The target is methylated-DNA--[protein]-cysteine S-methyltransferase from Flavobacteriales: MEKALYKSPLGWIEICTSTNGVTHIHFIDAPSNPPKKTSPFLDLVVQQLDNYFIQQSKTFSFPLDPSGTDFQLEVWRMLHQIPHGTTLPYLKIAQKFGDIKKVRAIASAIAKNPILIAIPCHRVIGSDRSLVGYSGGLERKRKLLELEGFPKQNSLF

The starting design is a 91-residue minibinder: MSSSEVEDLLELLNFFFSAFRFYKRFGNNPFINLPALIEVFKNFEKRYKKLKREEKKNPELKKEFKKIDKAYEKAKKLMKEEEKKEKKKKQ

Predicted complex (target, then binder):
């Protein structure tokens, strides 16, 4: 179990790993004394995140190892398939899941995504195009979508 | 130092085999898939080849590389076999 800190354009990111892959990617407050030591796998992950933010890459090819219930894992697998530069409404995810009645449970699972960006929960939005929610904050969700080619949001001042 | 680079190489090698066993056991897992394993292996291979060139200058590295050479050849064979299987599935 290892960790790295990466200073992204959207703030500090903590990356955690198991022996099988990345377990967590989440935003944190600025650390006082960021550790300098990483592992070669963490270096690979940081390099790919950096390439994403500078728009040199649209995909990630490092292994992921999220933990969750069978239901959560299935939802996160569906999110993982949403391509860079596209979005889906929550209801559409529920339709693909095969049960529209589960839309609230699916939204809850999406909110609990442990691996931000690489499991692209930021690409799921409301049917009215509202951002709804994001564990990294709605401002970051908006900026991630803008980075991926969506039109500028008029709510920015 | 070369000793720290050898430790990094061994760490990445161990990670590769752990992830590969998981991939084989739980097939069709989009979170640990063949493209992801190829990326880890290529990163290992790049580091391995770089450090292998230094082996000629440092006899101490020869002892460490006996094990690593065998593991590298095993990893390379496993990746070739998986890529061949994936190609046949698409045909």
């Amino acid at each position: 179990m290892e960790k790295a800190l990466y200073k992204s354009p959207l703030g500090w990111i903590e990356i955690c790993t198991s022996t099988n892959g990345v377990t967590h990617i989440h935003f944190i407050d600025a650390p006082s004394n960021p550790p300098k030591k990483t592992s070669p796998f963490l270096d690979l992950v940081v390099q790919q995140l950096d390439n994403y933010f500078i728009q040199q890459s649209k995909t990630f090819s490092f292994p992921l190892d999220p933990s969750g219930t069978d239901f959560q894992l299935e939802v996160w697998r569906m999110l993982h398939q949403i391509p860079h530069g596209t979005t889906l409404p929550y209801l559409k995810i529920a339709q693909k899941f095969g049960d529209i009645k589960k839309v609230r449970a699916i939204a809850s699972a999406i909110a609990k995504n442990p691996i931000l960006i690489a499991i692209p929960c930021h690409r799921v939005i409301g049917s009215d195009r509202s951002l709804v929610g994001y564990s990294g904050g709605l401002e970051r969700k908006r900026k991630l979508l803008e980075l991926e080619g969506f039109p500028k949001q008029n709510s920015l001042f | 130092m070369s000793s720290s680079e050898v430790e990094d190489l061994l760490e990445l090698l161990n990670f590769f085999f752990s992830a590969f066993r998981f991939y084989k056991r739980f097939g069709n897992n989009p979170f640990i898939n063949l493209p992801a394993l190829i990326e880890v292996f290529k990163n290992f291979e790049k580091r391995y080849k770089k450090l292998k060139r230094e082996e000629k200058k440092n006899p101490e590295l020869k002892k460490e590389f006996k094990k690593i050479d065998k593991a590298y050849e095993k990893a390379k064979k496993l990746m070739k076999e998986e890529e061949k299987k994936e190609k046949k599935k698409k045909q």

The binder's first two helices lie against the target's Thr19 to Gly21, Pro40, Phe41, Leu44 and Ser61 to Pro63. The loop between them reaches the target's Leu64, Pro66, Trp76, Arg77, His80 and Ile119. All structures here are models, and all binding outcomes are predictions drawn from them. Each variant is compared with the best design so far, the parent sequence.

The first change puts arginine in place of Phe22 and serine in place of Glu39, and the predicted hold on the target tightens. Phe22, in the first helix, only rests against the target's Asn20, whereas arginine hydrogen-bonds to the backbone of Asn20 and Leu64. In the second helix, serine gives up glutamate's contact with the target's Leu44 but bonds to Gln48 and the Ser61 backbone. Both plausibly suit this polar rim, though their contributions cannot be separated. The variant becomes the parent sequence.

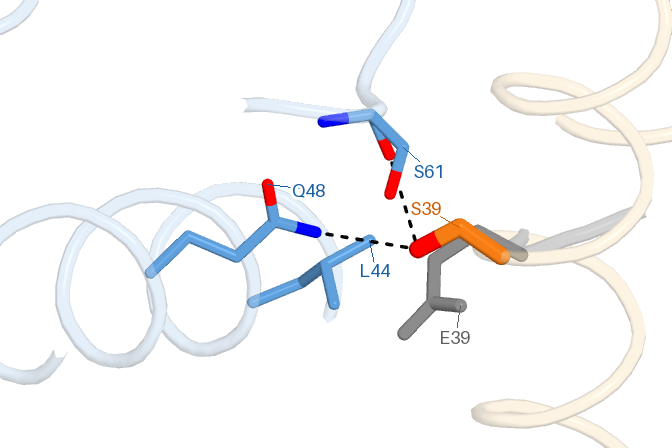
Serine (orange) in place of Glu39 (gray), with the target's Leu44, Gln48 and Ser61 (blue). In every panel, a dashed line is a polar contact in that particular model; the text goes by what most predictions agree on, which may be fewer bonds.

Asparagine in place of Phe15, with glutamate in place of both Ala19 and Pro35, makes a far worse predicted binder. No reliable bound arrangement emerges. The parent's Phe15, in the first helix, covers the target's Thr19, Asn20, Gly21, Phe41 and Pro63, while the other two residues only graze the surface. Losing the ring is a likely cause, but the new charges may contribute.

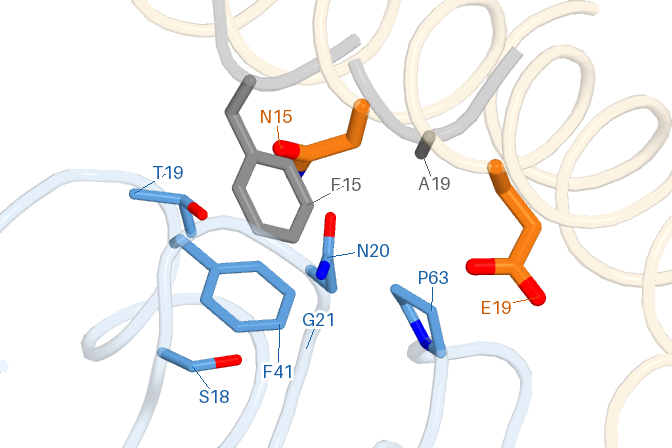
Asparagine in place of Phe15 and glutamate in place of Ala19, near the target's Asn20, Phe41 and Pro63.

Valine in place of Asn29 and methionine in place of Phe31, both in the loop, yield a much looser binder by prediction. Methionine keeps the backbone hydrogen bond to the target's Leu64 and most of the packing, trading Pro66 for His80. Asn29 only brushes the target's Arg77, and valine has no lasting contact. These small shifts do not explain the loss.

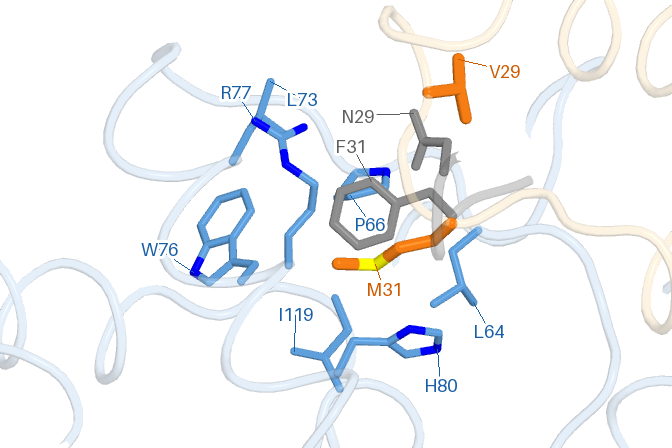
Methionine in place of Phe31 and valine in place of Asn29, with the target's Leu64, Trp76 and Arg77.

Arginine in place of Asn29, on its own, is computed to be negative for binding. It lies against the target's Arg77, which loses its contact with the binder's Pro30. Repulsion between the positive charges may contribute.

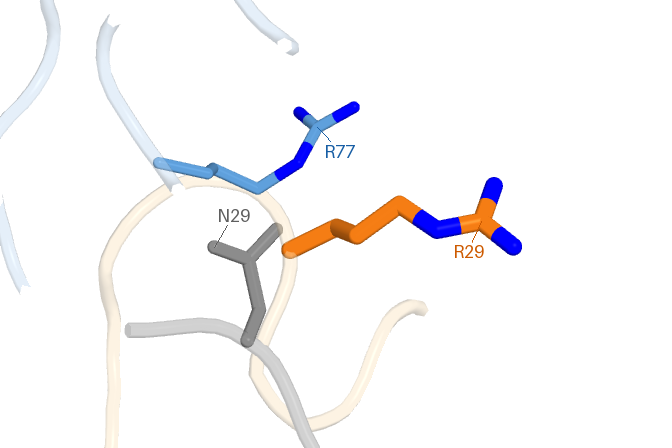
Arginine in place of Asn29, beside the target's Arg77.

With histidine in place of Leu12, the binder is expected to bind more tightly. In the parent, this first-helix leucine touches only the target's Pro40. Histidine also reaches Phe41, perhaps because a flat ring fits well against both rings. His12 joins the parent sequence.

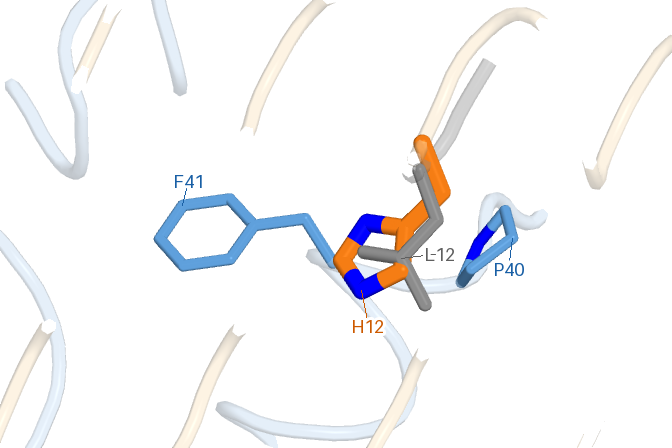
Histidine in place of Leu12, with the target's Pro40 and Phe41.

When tyrosine is put in place of Phe31, the predicted hold is neither tighter nor looser. Tyrosine keeps the bond to the target's Leu64 and adds hydrogen bonds to the backbone of Leu73 and Arg77, but leaves Trp76 and Ile119. Polar gains seem to offset lost packing, and Phe31 stays.

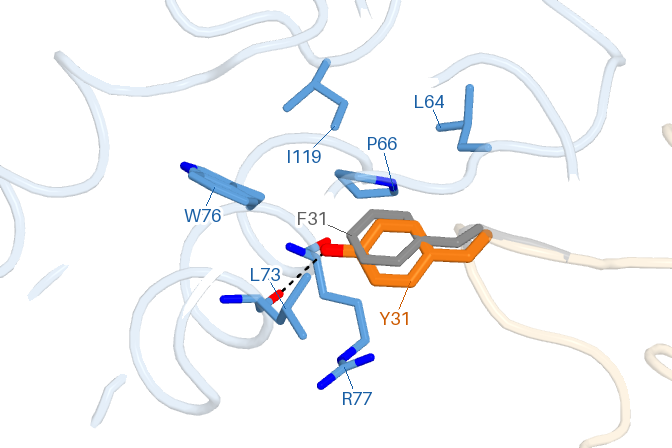
Tyrosine in place of Phe31, with the target's Leu64, Leu73, Trp76 and Arg77.

Leucine in place of Phe15, with lysine in place of both Pro35 and Asn43, gives a far worse binder in the model. The complex has no dependable arrangement. The variant removes both the broad ring and the asparagine that bonds to the target's Pro40 backbone, so the cause cannot be assigned to one replacement.

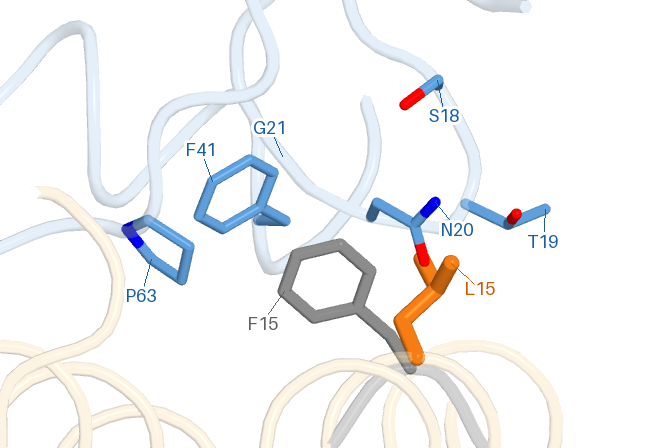
Leucine in place of Phe15, laid onto the parent's pose, near the target's Thr19, Phe41 and Pro63.

Arginine in place of Ser18, histidine in place of Asn43 and phenylalanine in place of Leu61 together yield a tighter predicted binder. In the first helix, arginine bonds to the backbone of the target's Thr19, which serine only skims. In the second, histidine retains asparagine's bond to the Pro40 backbone and contact with Leu44, while adding packing on Pro40 and a hydrogen bond to the target's Asp43. The binder's position 61 stays off the interface. None can be credited alone, and all three enter the parent sequence.

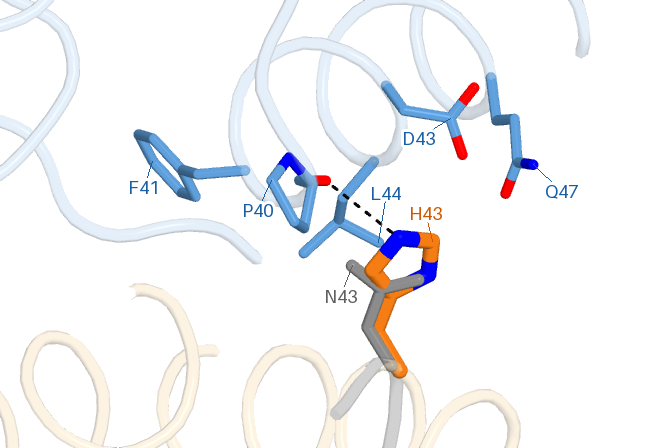
Histidine in place of Asn43, with the target's Pro40, Asp43 and Leu44.

For methionine in place of His43, the computed outcome is strongly negative. Methionine packs against the target's Pro40, Phe41 and Leu44, but has no donor for the Pro40 backbone or Asp43. The binder's Asp8 and His12 also lose contacts. This position appears to need hydrogen bonding as well as bulk.

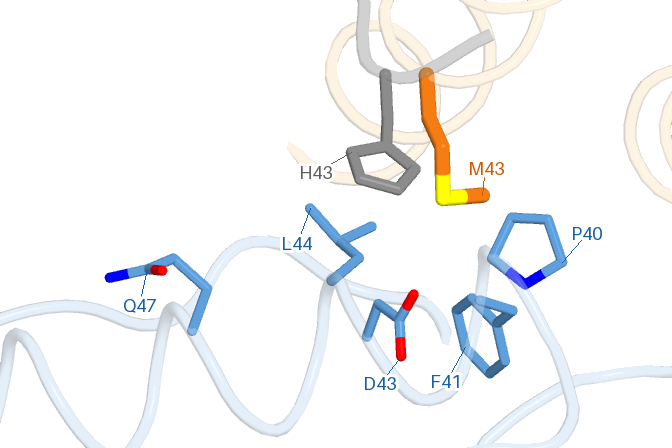
Methionine in place of His43, with the target's Pro40, Phe41, Asp43 and Leu44.

With isoleucine in place of Asn28 and methionine in place of Phe31, the binder is expected to bind far less tightly. Neither residue at loop position 28 holds a contact with the target. Methionine loses the target's Ile119, and the binder's His12 slips off Phe41, modest changes for so large a drop.

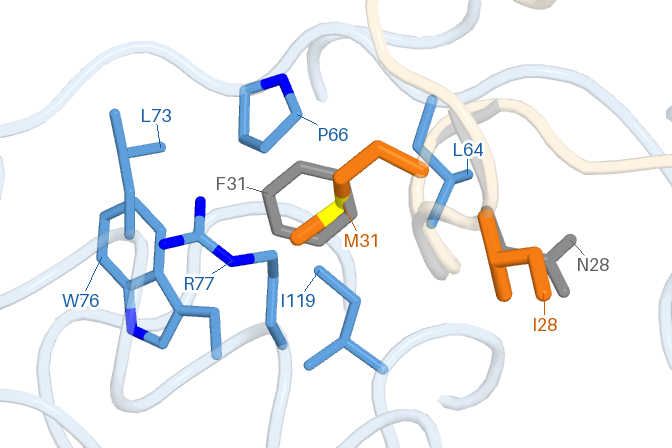
Methionine in place of Phe31 and isoleucine in place of Asn28, with the target's Leu64, Trp76 and Ile119.

Methionine in place of Phe31, now alone, leaves the predicted hold about the same. It loses the target's Ile119 but keeps the Leu64 bond and the packing on Pro66, Trp76 and Arg77. This implicates isoleucine 28 in the preceding loss and, less directly, valine 29 in the earlier one. Such β-branched residues may disfavor a loop shape that asparagine allows. The parent keeps Phe31.

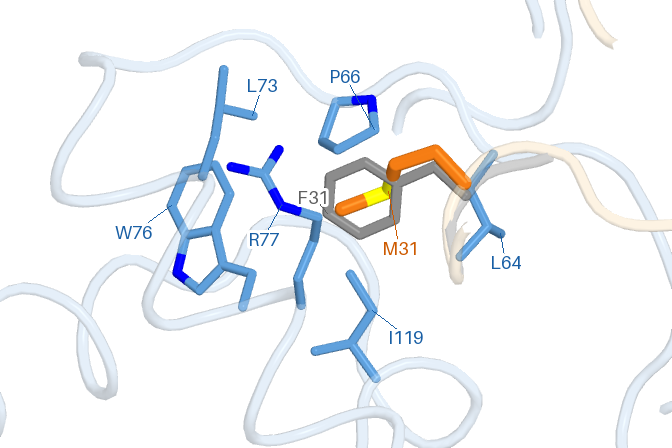
Methionine in place of Phe31, with the target's Leu64, Pro66, Trp76 and Ile119.

Asparagine in place of Ser39 and tyrosine in place of Arg47 make a worse predicted binder. Asparagine still bonds to the target's Ser61 backbone but no longer packs there. Further along the second helix, tyrosine reduces a salt bridge with the target's Asp43 to a neutral hydrogen bond, and the binder's His43 loses its bond to that aspartate. Either replacement could be responsible.

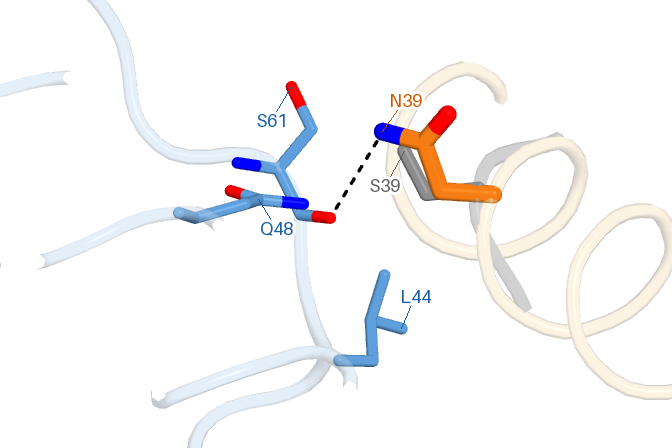
Asparagine in place of Ser39, with the target's Leu44, Gln48 and Ser61.

Leucine in place of Phe15 and methionine in place of Phe31 yield a looser binder in the model. Leucine reaches only the target's Phe41, abandoning Thr19 to Gly21 and Pro63. Methionine behaves as it does alone, where it is tolerated, so the smaller residue at 15 is the probable cause.

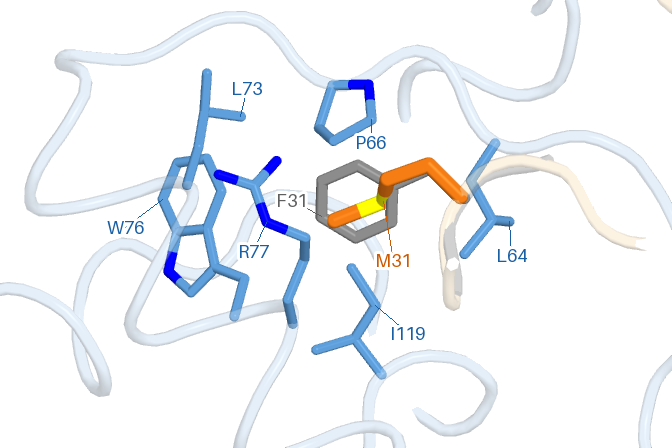
Methionine in place of Phe31, with the target's Leu64, Pro66, Trp76 and Arg77.

Asparagine in place of Ala19, arginine in place of Asn29 and alanine in place of Pro30 are computed to be negative for binding. Asparagine bonds to the target's Asn20 backbone, and the backbone at 29 bonds to Arg77. However, alanine forfeits proline's packing on the target's Arg77 and His80, and the binder's Arg22 trades its Leu64 bond for a salt bridge with Asp65. The new polar contacts apparently fail to compensate.

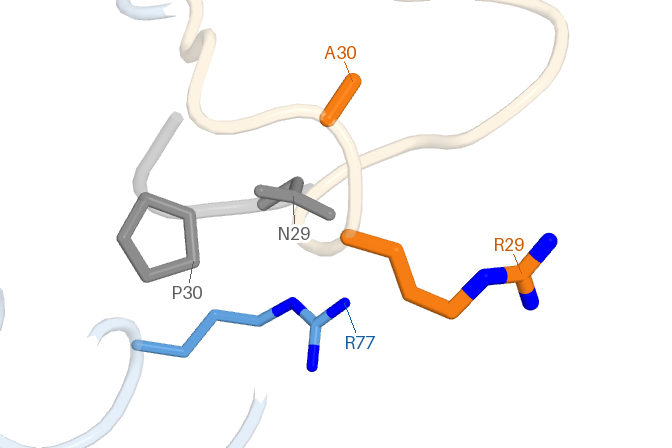
Alanine in place of Pro30 and arginine in place of Asn29, by the target's Arg77, with the parent laid onto the new pose.

With arginine in place of Lys70, the binder is expected to bind just as tightly, and the parent is retained. This third-helix position makes no steady contact with the target. The bond from the binder's His43 to the target's Asp43 disappears here too, suggesting that it is dispensable.

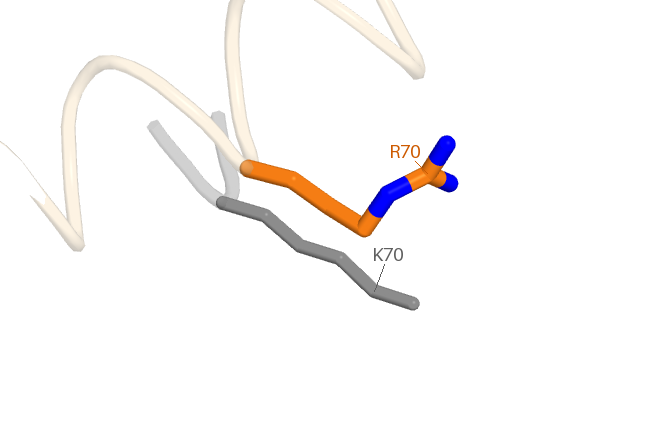
Arginine in place of Lys70, with no target residue close enough to draw.

With glycine in place of Asp8, asparagine in place of Ala19 and arginine in place of Asn29, the predicted hold is much looser. Glycine gives up most of aspartate's contact with the target's Pro40 and may destabilize the first helix. Asparagine rests on the target's Pro63, while arginine, already unfavorable alone, again accompanies the loss of Pro30's packing on Arg77. The individual costs remain unresolved.

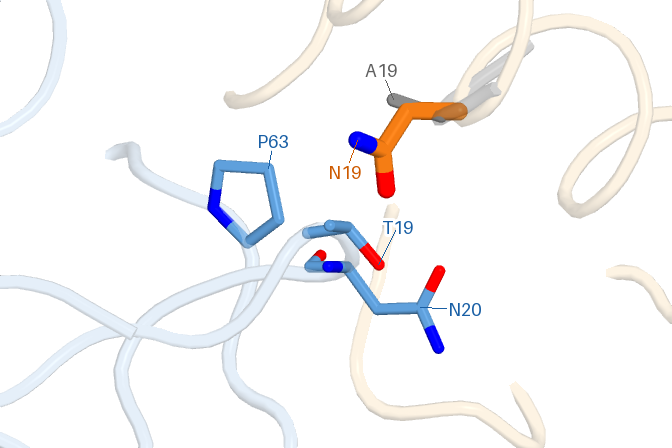
Asparagine in place of Ala19, with the target's Thr19, Asn20 and Pro63.

The best design carries His12, Arg18, Arg22, Ser39, His43 and Phe61, and is predicted to bind far better than the starting design: MSSSEVEDLLEHLNFFFRAFRRYKRFGNNPFINLPALISVFKHFEKRYKKLKREEKKNPEFKKEFKKIDKAYEKAKKLMKEEEKKEKKKKQ

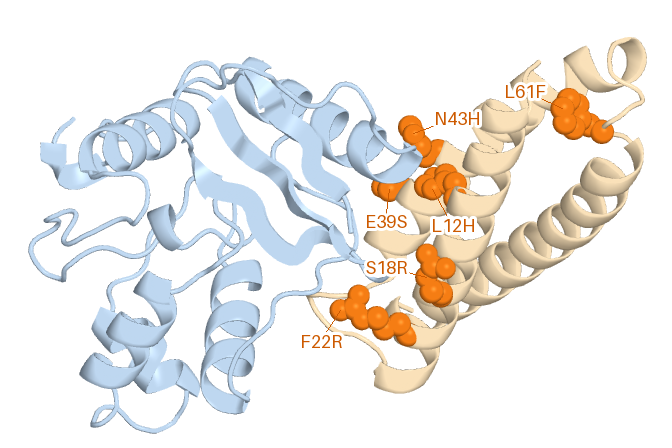
The final complex, with the target pale blue, the binder pale orange and the replaced side chains as orange spheres.

The predictions favor a broad aromatic ring at binder position 15, spanning the target's Thr19 to Gly21, Phe41 and Pro63, and a large, mostly nonpolar residue at 31, where phenylalanine, tyrosine and methionine serve about equally. Around the target's Pro40, they favor histidine at 12 and a hydrogen-bond donor at 43. Arginines at 18 and 22 and serine at 39 bond to the target's backbone, and Pro30 and Arg47 supply packing and a salt bridge, although these five are tested only alongside other replacements. The predictions argue against shrinking Phe15, placing methionine at 43, or putting arginine at 29 beside the target's Arg77. They also caution against β-branched replacements for the binder's Asn28 and Asn29, although those residues scarcely meet the target.